A phenylalanine on a strand of the target, an ACT domain-containing protein from Eubacteriales, meets all three helices of the 64-residue minibinder examined here. The binder also lays its opening strand alongside a strand of the target, backbone to backbone. Structures and binding outcomes alike come from computing and scoring models of the complex, not from measurement.

Target sequence: MVVEGLDNCLVKFAKCCTPVPGDPIVGFITRGFGVSVHRADCPNCAPEKRKPEEAGRWVKVSWVTDGDQPTAYKTSLSISAKDRDGLTLDIAMALSVVKVKTTSLSARSMPDGYAAVSIVLEVKDQAELTSVINKLGQIQGVYQVKRAAG

Starting binder: GYRIRISAEEYIEKIMENPELFLRLLEEDEEDDDEDDDEDDAAFRRYFRRIIRALLLRLRAALN

Predicted structure:
Amino acid sequence: MVVEGLDNCLVKFAKCCTPVPGDPIVGFITRGFGVSVHRADCPNCAPEKRKPEEAGRWVKVSWVTDGDQPTAYKTSLSISAKDRDGLTLDIAMALSVVKVKTTSLSARSMPDGYAAVSIVLEVKDQAELTSVINKLGQIQGVYQVKRAAG
Amino acid sequence: GYRIRISAEEYIEKIMENPELFLRLLEEDEEDDDEDDDEDDAAFRRYFRRIIRALLLRLRAALN
């Protein structure tokens, strides 16, 4: 049986939680009999959200080092901040300082004087992502930086 | 870098623990299949699903 073939052909990272190496993960056997990989703390995978009739579709998965695989993983962050002049610039500067590739950054004003900033970026692993989250949290006016659901 | 590994034992054990669940999933997907011009992935998924269906039906017959 081809365990390695299964993980190469039928495994996909879930768009709702975009796991990166180092994240605790769980697999879900899809209707196409592939495996969708989620973060273990993904809101869609919470035990209270799991349907009893689907209990048999959850499977254990793990990260394995592989020299042929990409070294960067795309993931998303959501920033909640006080809306102010220079907020977006400060965020962009912080991302530049940590030398993380950012594929998109969008900011949206909220009705209550706050701002929401969405970022899609590439990181090598969870440790690098945590470092980015910590640096973004030090920006004046930012009160929450979290992994975004897709 | 990194890739994902799933144990063949874990995958097969889950299917064998509740074959009727997975047979029902196969039947539902066949009824709900979309017409699609994207041949590469769709053709592979149809072929793979037929293989799995045949396996599950033979397992069910052997258990009866």
């Amino acid at each position: 049986m081809v365990v390695e073939g299964l993980d190469n052909c039928l495994v996909k990272f879930a768009k709702c939680c975009t796991p990166v190496p180092g994240d605790p993960i769980v697999g879900f056997i899809t209707r196409g009999f592939g495996v969708s990989v989620h973060r273990a703390d993904c809101p869609n995978c919470a035990p209270e959200k799991r349907k009893p009739e689907e209990a048999g579709r959850w499977v254990k998965v793990s990260w394995v080092t592989d020299g042929d695989q990409p070294t960067a993983y795309k993931t998303s962050l959501s920033i909640s901040a006080k809306d102010r002049d220079g907020l977006t610039l400060d965020i962009a500067m912080a991302l530049s300082v940590v030398k993380v590739k950012t594929t998109s950054l969008s900011a949206r004003s909220m009705p209550d004087g706050y701002a929401a900033v969405s970022i899609v970026l590439e990181v090598k692993d969870q440790a690098e992502l945590t470092s980015v989250i910590n640096k973004l949290g030090q920006i004046q006016g930012v009160y929450q930086v979290k992994r975004a659901a897709g | 870098g990194y890739r994902i590994r799933i144990s063949a034992e874990e995958y097969i054990e889950k299917i064998m623990e509740n074959p009727e669940l997975f047979l029902r999933l196969l039947e539902e997907d066949e009824e709900d299949d979309d017409e699609d011009d994207d041949e590469d992935d769709a053709a592979f998924r149809r072929y793979f699903r037929r293989i799995i269906r045949a396996l599950l039906l033979r397992l069910r017959a052997a258990l009866n």

That phenylalanine is target Phe33, and the strand pairing runs through target Ser62, Val64 and Asp66. Every substitution is made in the binder, and each mutant is compared with the baseline, the best design up to that point.

## Mutant 1: position 3

Lysine goes in place of Arg3, which forms salt bridges with target Asp7 and Asp66 and pairs with the backbone of Val64. The substitution is computed to be neutral. Lysine loses the Asp66 bridge but keeps the Asp7 bridge and the pairing, which apparently suffice. The starting design remains the baseline.

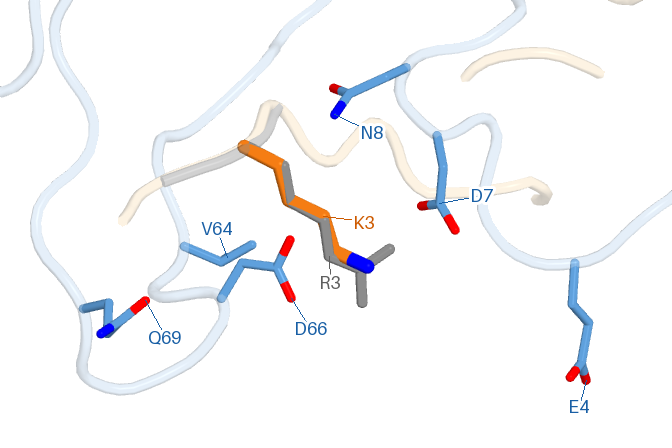
Lysine (orange) in place of Arg3 (gray), with target residues including Asp7, Val64 and Asp66 in blue. The close-ups each come from a single predicted structure, whose polar contacts are dashed; only those that persist from model to model count as bonds in the text.

## Mutant 2: positions 2, 6 and 10

This mutant has proline in place of Tyr2, methionine in place of Ile6 and alanine in place of Glu10. On the target, the tyrosine touches Pro21, Trp63, Thr65 and Tyr73; the isoleucine Leu6, Val59 and Val61; and the glutamate Val59 and Lys60. By the score, little changes. Proline meets target Phe13 and methionine trades Leu6 for Val35, while alanine finds no lasting partner and binder Gly1 loses its hydrogen bonds. New packing may offset the losses.

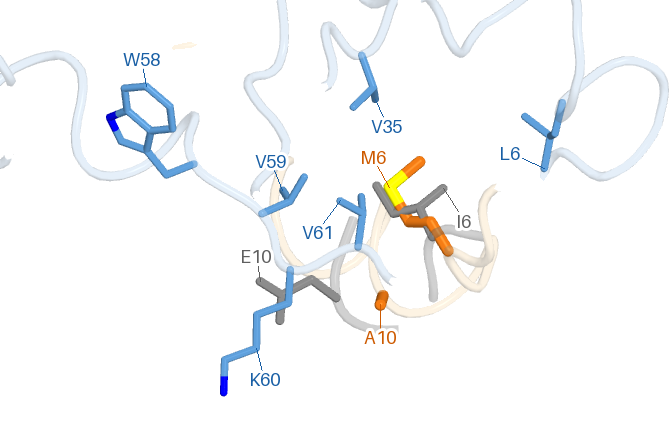
Methionine in place of Ile6 and alanine in place of Glu10, near target Val35, Val59, Lys60 and Val61.

## Mutant 3: positions 2, 3 and 52

Prolines stand in place of Tyr2 and Arg3, which lie along target Trp63 to Asp66, and valine in place of Ile52, which touches target Phe33. The mutant is expected to bind about as well as the baseline. Both prolines reach target Phe13, and valine retains Phe33. Binder Gly1 lets go, but position 3 still bonds to target Val64, perhaps enough to hold the strand.

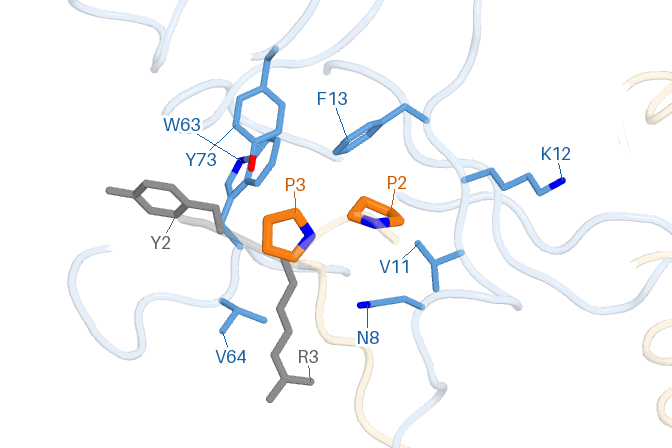
Prolines in place of Tyr2 and Arg3, with target Val11, Phe13, Trp63 and Val64.

## Mutant 4: position 25

With methionine in place of Leu25, which rests against target Arg31 and Arg57, the design is level with the baseline by the score. Methionine keeps both partners and adds target Phe33, seemingly doing much the same hydrophobic job.

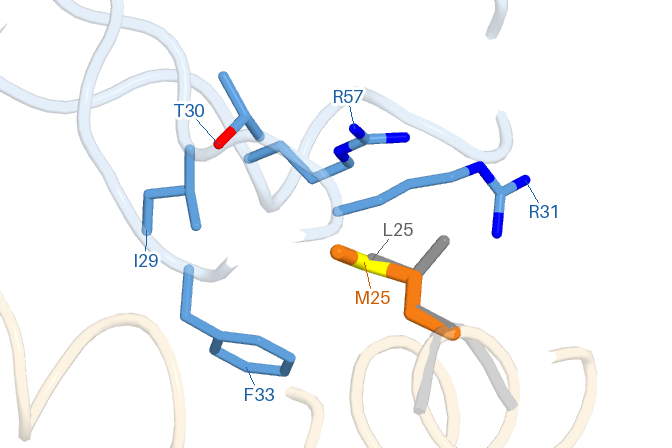
Methionine in place of Leu25, beside target Arg31, Phe33 and Arg57.

## Mutant 5: positions 10, 14 and 25

Here lysine is in place of Glu10, valine in place of Lys14 and tyrosine in place of Leu25. Glu10 and Lys14 hydrogen-bond to the target backbone at Lys60 and Trp58 respectively, and Leu25 touches target Arg31 and Arg57. A weaker binder is expected. The model cannot place it reliably, so new contacts are unknown. Lost hydrogen bonds are a plausible cause, but no substitution can be singled out.

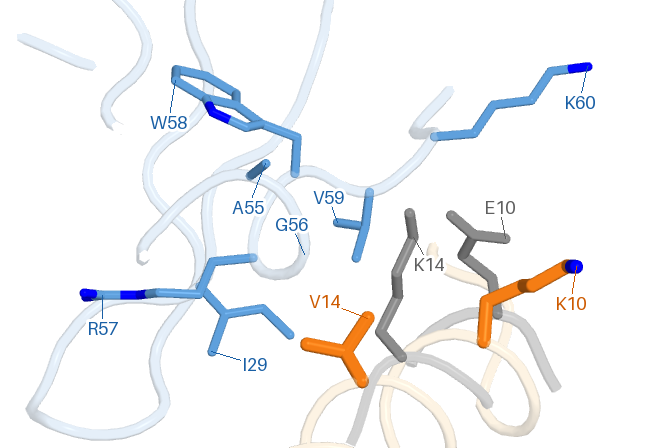
Valine in place of Lys14 and lysine in place of Glu10, with target Trp58, Val59 and Lys60.

## Mutant 6: positions 22, 25 and 48

Methionine in place of Phe22 accompanies alanine in place of Leu25 and histidine in place of Phe48. Both phenylalanines touch target Phe33, the first also Ile29 and Arg57 and the second Leu10, while the leucine meets Arg31 and Arg57. The combination is computed to be unfavorable. Its docking is uncertain, though removing so much hydrophobic surface at once may loosen the helices' hold.

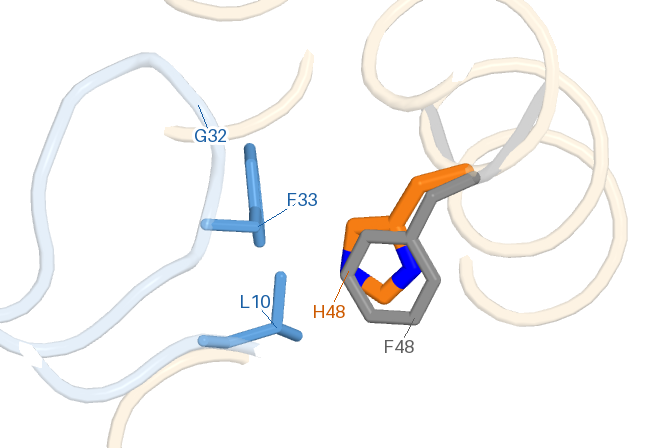
Histidine in place of Phe48, laid onto the baseline's pose near target Leu10, Gly32 and Phe33.

## Mutant 7: positions 4 and 22

Alanine goes in place of Ile4, which sits among target Val11, Phe13, Val37, Val61 and Trp63, and tyrosine in place of Phe22, which touches target Ile29, Phe33 and Arg57. Together they are computed to be neutral. Alanine keeps only Phe13 and Val37; tyrosine preserves the ring's contacts and hydrogen-bonds to the backbone of target Gly56. The two effects could be small or could cancel.

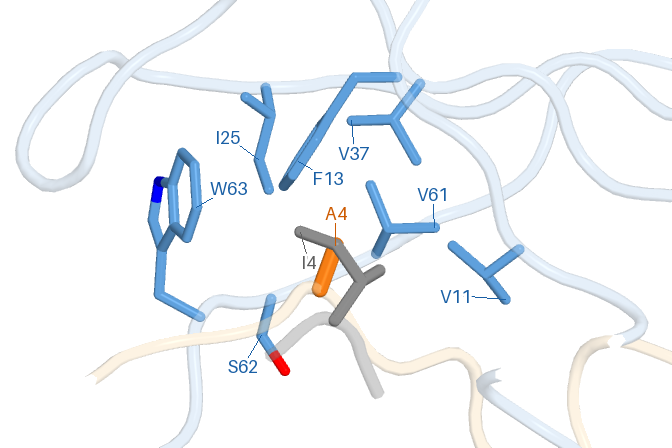
Alanine in place of Ile4, among target Val11, Phe13, Val37, Val61 and Trp63.

## Mutant 8: position 44

Valine is put in place of Phe44, a third-helix residue lying against target Leu10. Predicted binding is essentially unchanged. Valine touches target Cys9 instead, so one modest contact probably replaces another.

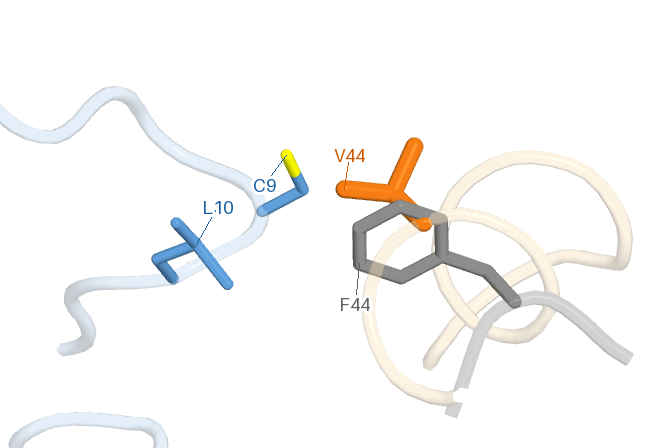
Valine in place of Phe44, beside target Cys9 and Leu10.

## Mutant 9: positions 1 and 2

Serine in place of Gly1 joins proline in place of Tyr2. The glycine pairs with the backbone of target Asp66 and Gln69, and the tyrosine leans on target Pro21, Trp63 and Thr65. The mutant is equivalent by the score. Serine has no consistent partner and proline meets target Phe13, suggesting that the strand's tip can rearrange at little cost.

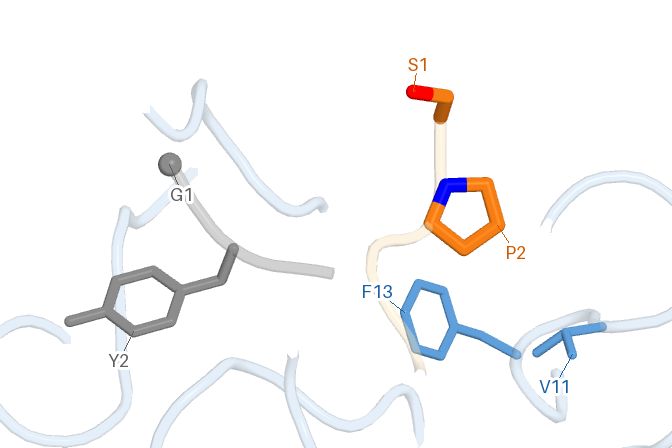
Serine in place of Gly1 and proline in place of Tyr2, with the old binder laid onto the new pose near target Val11 and Phe13.

## Mutant 10: position 4

Alanine in place of Ile4 now comes alone, facing target Val11, Phe13, Val37, Val61 and Trp63. This mutant is expected to be a stronger binder and becomes the baseline. Alanine touches only Phe13 and Val37, but binder Tyr2 gains target Val64, and binder Ile6 exchanges target Leu6 and Val61 for Val35. A smaller side chain may let the strand settle more comfortably. By inference, the tyrosine in mutant 7 offsets this benefit.

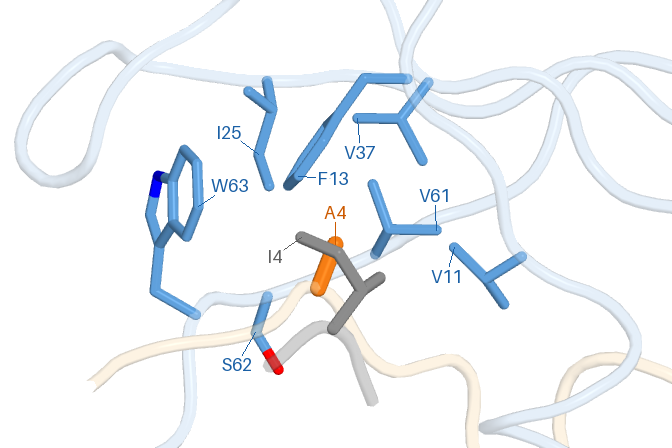
Alanine in place of Ile4, with target Phe13, Val37, Val61 and Trp63.

## Mutant 11: positions 3 and 28

Proline stands in place of Arg3, which forms a salt bridge with target Asp7, and leucine in place of Glu28, which forms one with target Arg31. The result is inferior by the score. Proline contacts target Phe13, Pro70 and Tyr73, and leucine rests on Arg31, but the bridges and binder Gly1's hydrogen bonds disappear. Since mutant 3 tolerates this proline, the lost glutamate is a suspect, although the backgrounds differ.

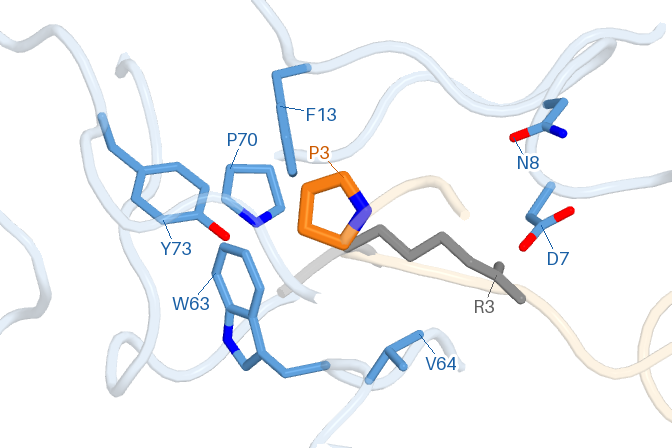
Proline in place of Arg3, near target Asp7, Phe13, Pro70 and Tyr73.

## Mutant 12: positions 4 and 6

This mutant carries threonine in place of Ala4, which touches target Phe13 and Val37, and arginine in place of Ile6, which touches target Val35 and Val59. The pair is computed to be strongly unfavorable. No dependable arrangement of the complex emerges. Burying a hydroxyl or a charge against nonpolar groups is costly, and either could be responsible.

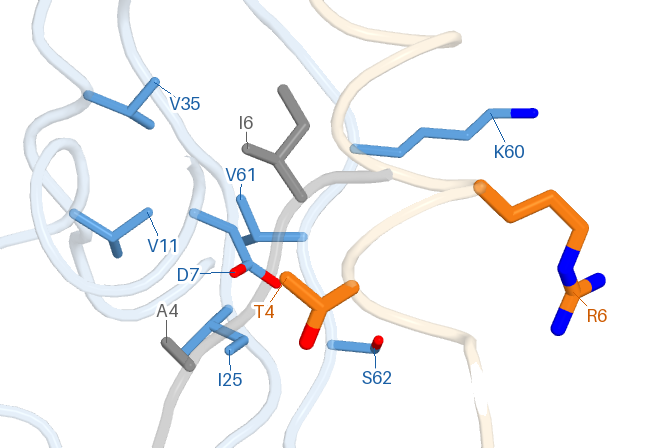
Threonine in place of Ala4 and arginine in place of Ile6, laid onto the baseline's pose near target Val11, Val35 and Val61.

## Mutant 13: position 8

Valine goes in place of Ala8, which has no persistent target contact in this baseline. The mutant is expected to be neither stronger nor weaker. Valine reaches target Val3 and Leu6, while binder Asp37 loses its salt bridge to target Lys12, possibly an even trade.

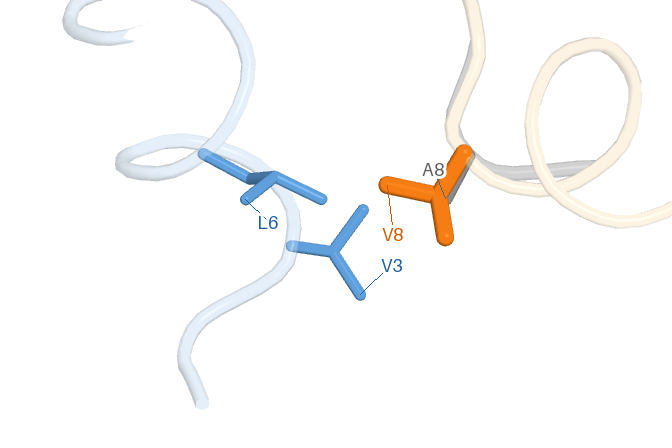
Valine in place of Ala8, beside target Val3 and Leu6.

## Mutant 14: positions 6, 35 and 48

Valine in place of Ile6 comes with phenylalanine in place of Glu35 and methionine in place of Phe48. The isoleucine touches target Val35 and Val59, the glutamate has no regular partner, and Phe48 touches target Leu6, Leu10 and Phe33. The mutant is superior by the score, and all three substitutions carry forward. Valine keeps Val59, methionine makes no sustained contact, and binder Phe35 lies against target Lys12 and Gly34, bonding to Lys12 through its backbone. Anchoring this acidic binder loop may help, but the credit belongs to the set.

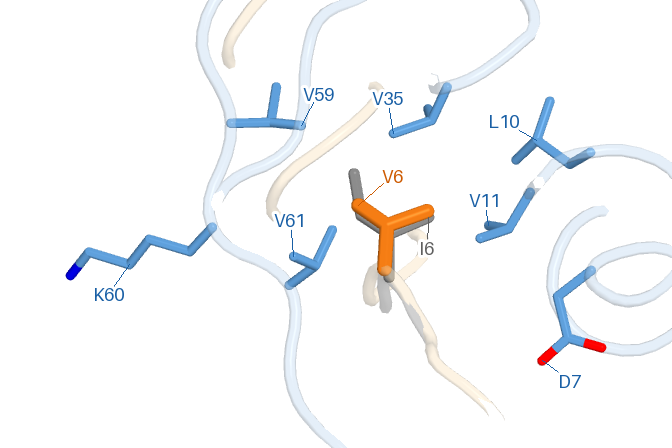
Valine in place of Ile6, with target Val35, Val59 and Val61.

## Mutant 15: positions 25 and 44

Aspartate is in place of Leu25, beside target Arg31 and Arg57, and tyrosine in place of Phe44, now touching target Leu6 and Cys9. The pair is computed to be favorable and enters the baseline. Aspartate forms a salt bridge with Arg57. Tyrosine nestles among target Cys9, Leu10, Phe33 and Gly34 and hydrogen-bonds to the backbone of Leu10 and Phe33. Both plausibly supply polar partners that the old side chains could not, though their shares are unresolved.

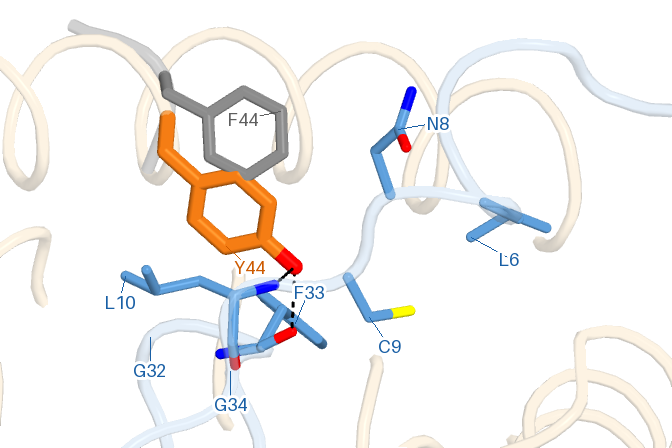
Tyrosine in place of Phe44, among target Cys9, Leu10, Phe33 and Gly34.

## Mutant 16: position 4

Arginine is put in place of Ala4, next to target Phe13 and Val37. A much weaker binder is expected. Arginine adds contacts with target Val11, Val61 and Trp63 and even bonds to the Val11 backbone, while binder Tyr2 and Arg3 lose their packing against target Val64. The added contacts probably cannot repay the burial of a bulky, charged group in a hydrophobic pocket.

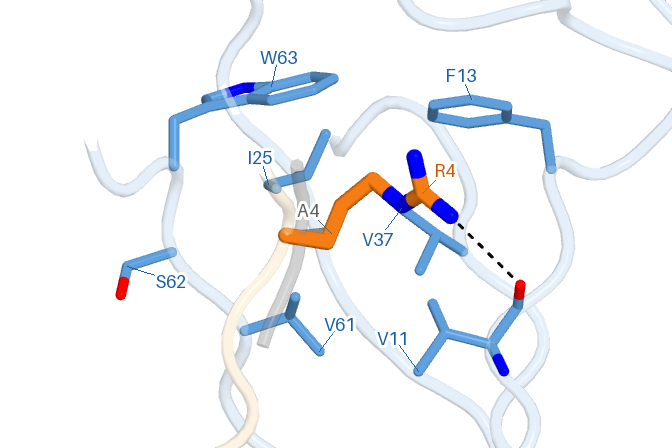
Arginine in place of Ala4, among target Val11, Phe13, Val37, Val61 and Trp63.

## Mutant 17: position 3

Leucine stands in place of Arg3, which by now touches target Val64 and Asp66 without a salt bridge. The score shows no clear difference. Leucine keeps the Asp66 contact and the backbone bond to Val64, suggesting that the main chain matters more here than the charge.

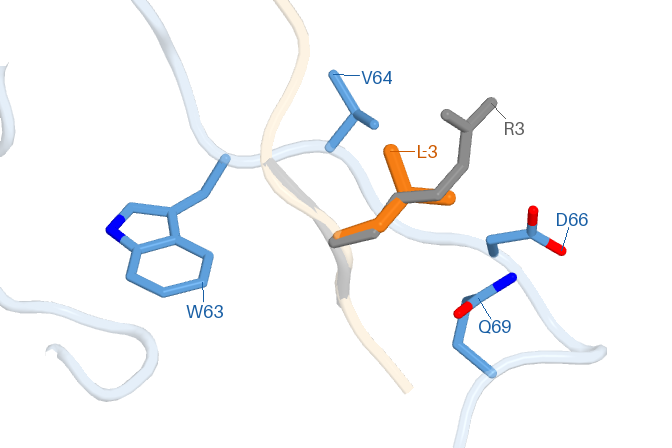
Leucine in place of Arg3, beside target Val64 and Asp66.

## Mutant 18: position 8

Valine in place of Ala8 returns, with the alanine now touching target Leu6. The substitution is computed to be favorable and is kept. Valine spans target Val3, Leu6, Asp7 and Asn8. Binder Arg5 and Lys14 gain hydrogen bonds to target Asn8 and Trp58 respectively, although binder Glu10 loses its bond to target Lys60. As the same substitution is neutral in mutant 13, its value probably depends on the intervening changes.

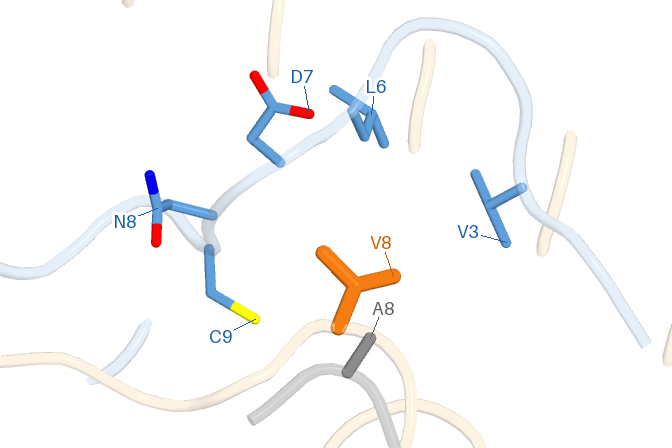
Valine in place of Ala8, with target Val3, Leu6, Asp7 and Asn8.

## What the target asks of a binder

Mutant 18 is the best design overall. It carries Ala4, Val6, Val8, Asp25, Phe35, Tyr44 and Met48, has a confidently modelled interface, and is expected to be a far stronger binder than the starting design.

Its sequence: GYRARVSVEEYIEKIMENPELFLRDLEEDEEDDDFDDDEDDAAYRRYMRRIIRALLLRLRAALN

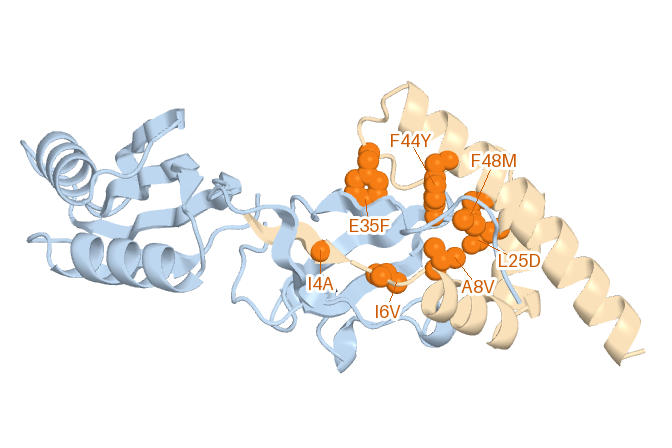
The final complex, with the target pale blue, the binder pale orange and side chains that differ from the start as orange spheres.

The predictions favor a binder strand whose positions 3 and 5 pair with the backbone of target Val64 and Ser62, with latitude in the side chains at positions 1 to 3. Binder position 4 does best with a small nonpolar group facing target Phe13 and Val37, and position 6 suits an aliphatic one near target Val59. Valine at position 8 helps against the target's amino-terminal segment once the other substitutions are present.

Around target Phe33 and Ile29, the favored design retains hydrophobic cover from binder Tyr11, Ile15, Phe22, Leu26 and Ile52. Its Asp25 and Glu28 answer target Arg57 and Arg31, its Phe35 lies on target Lys12, and its Tyr44 both packs and hydrogen-bonds at target Leu10, although none of these four is tested alone.

Above all, the predictions disfavor a bulky charge at binder position 4, or polar groups at 4 and 6 together. They also argue against combined substitutions that thin the cover of target Phe33, remove binder Glu10 and Lys14, or give up the salt bridges to target Arg31 and Asp7.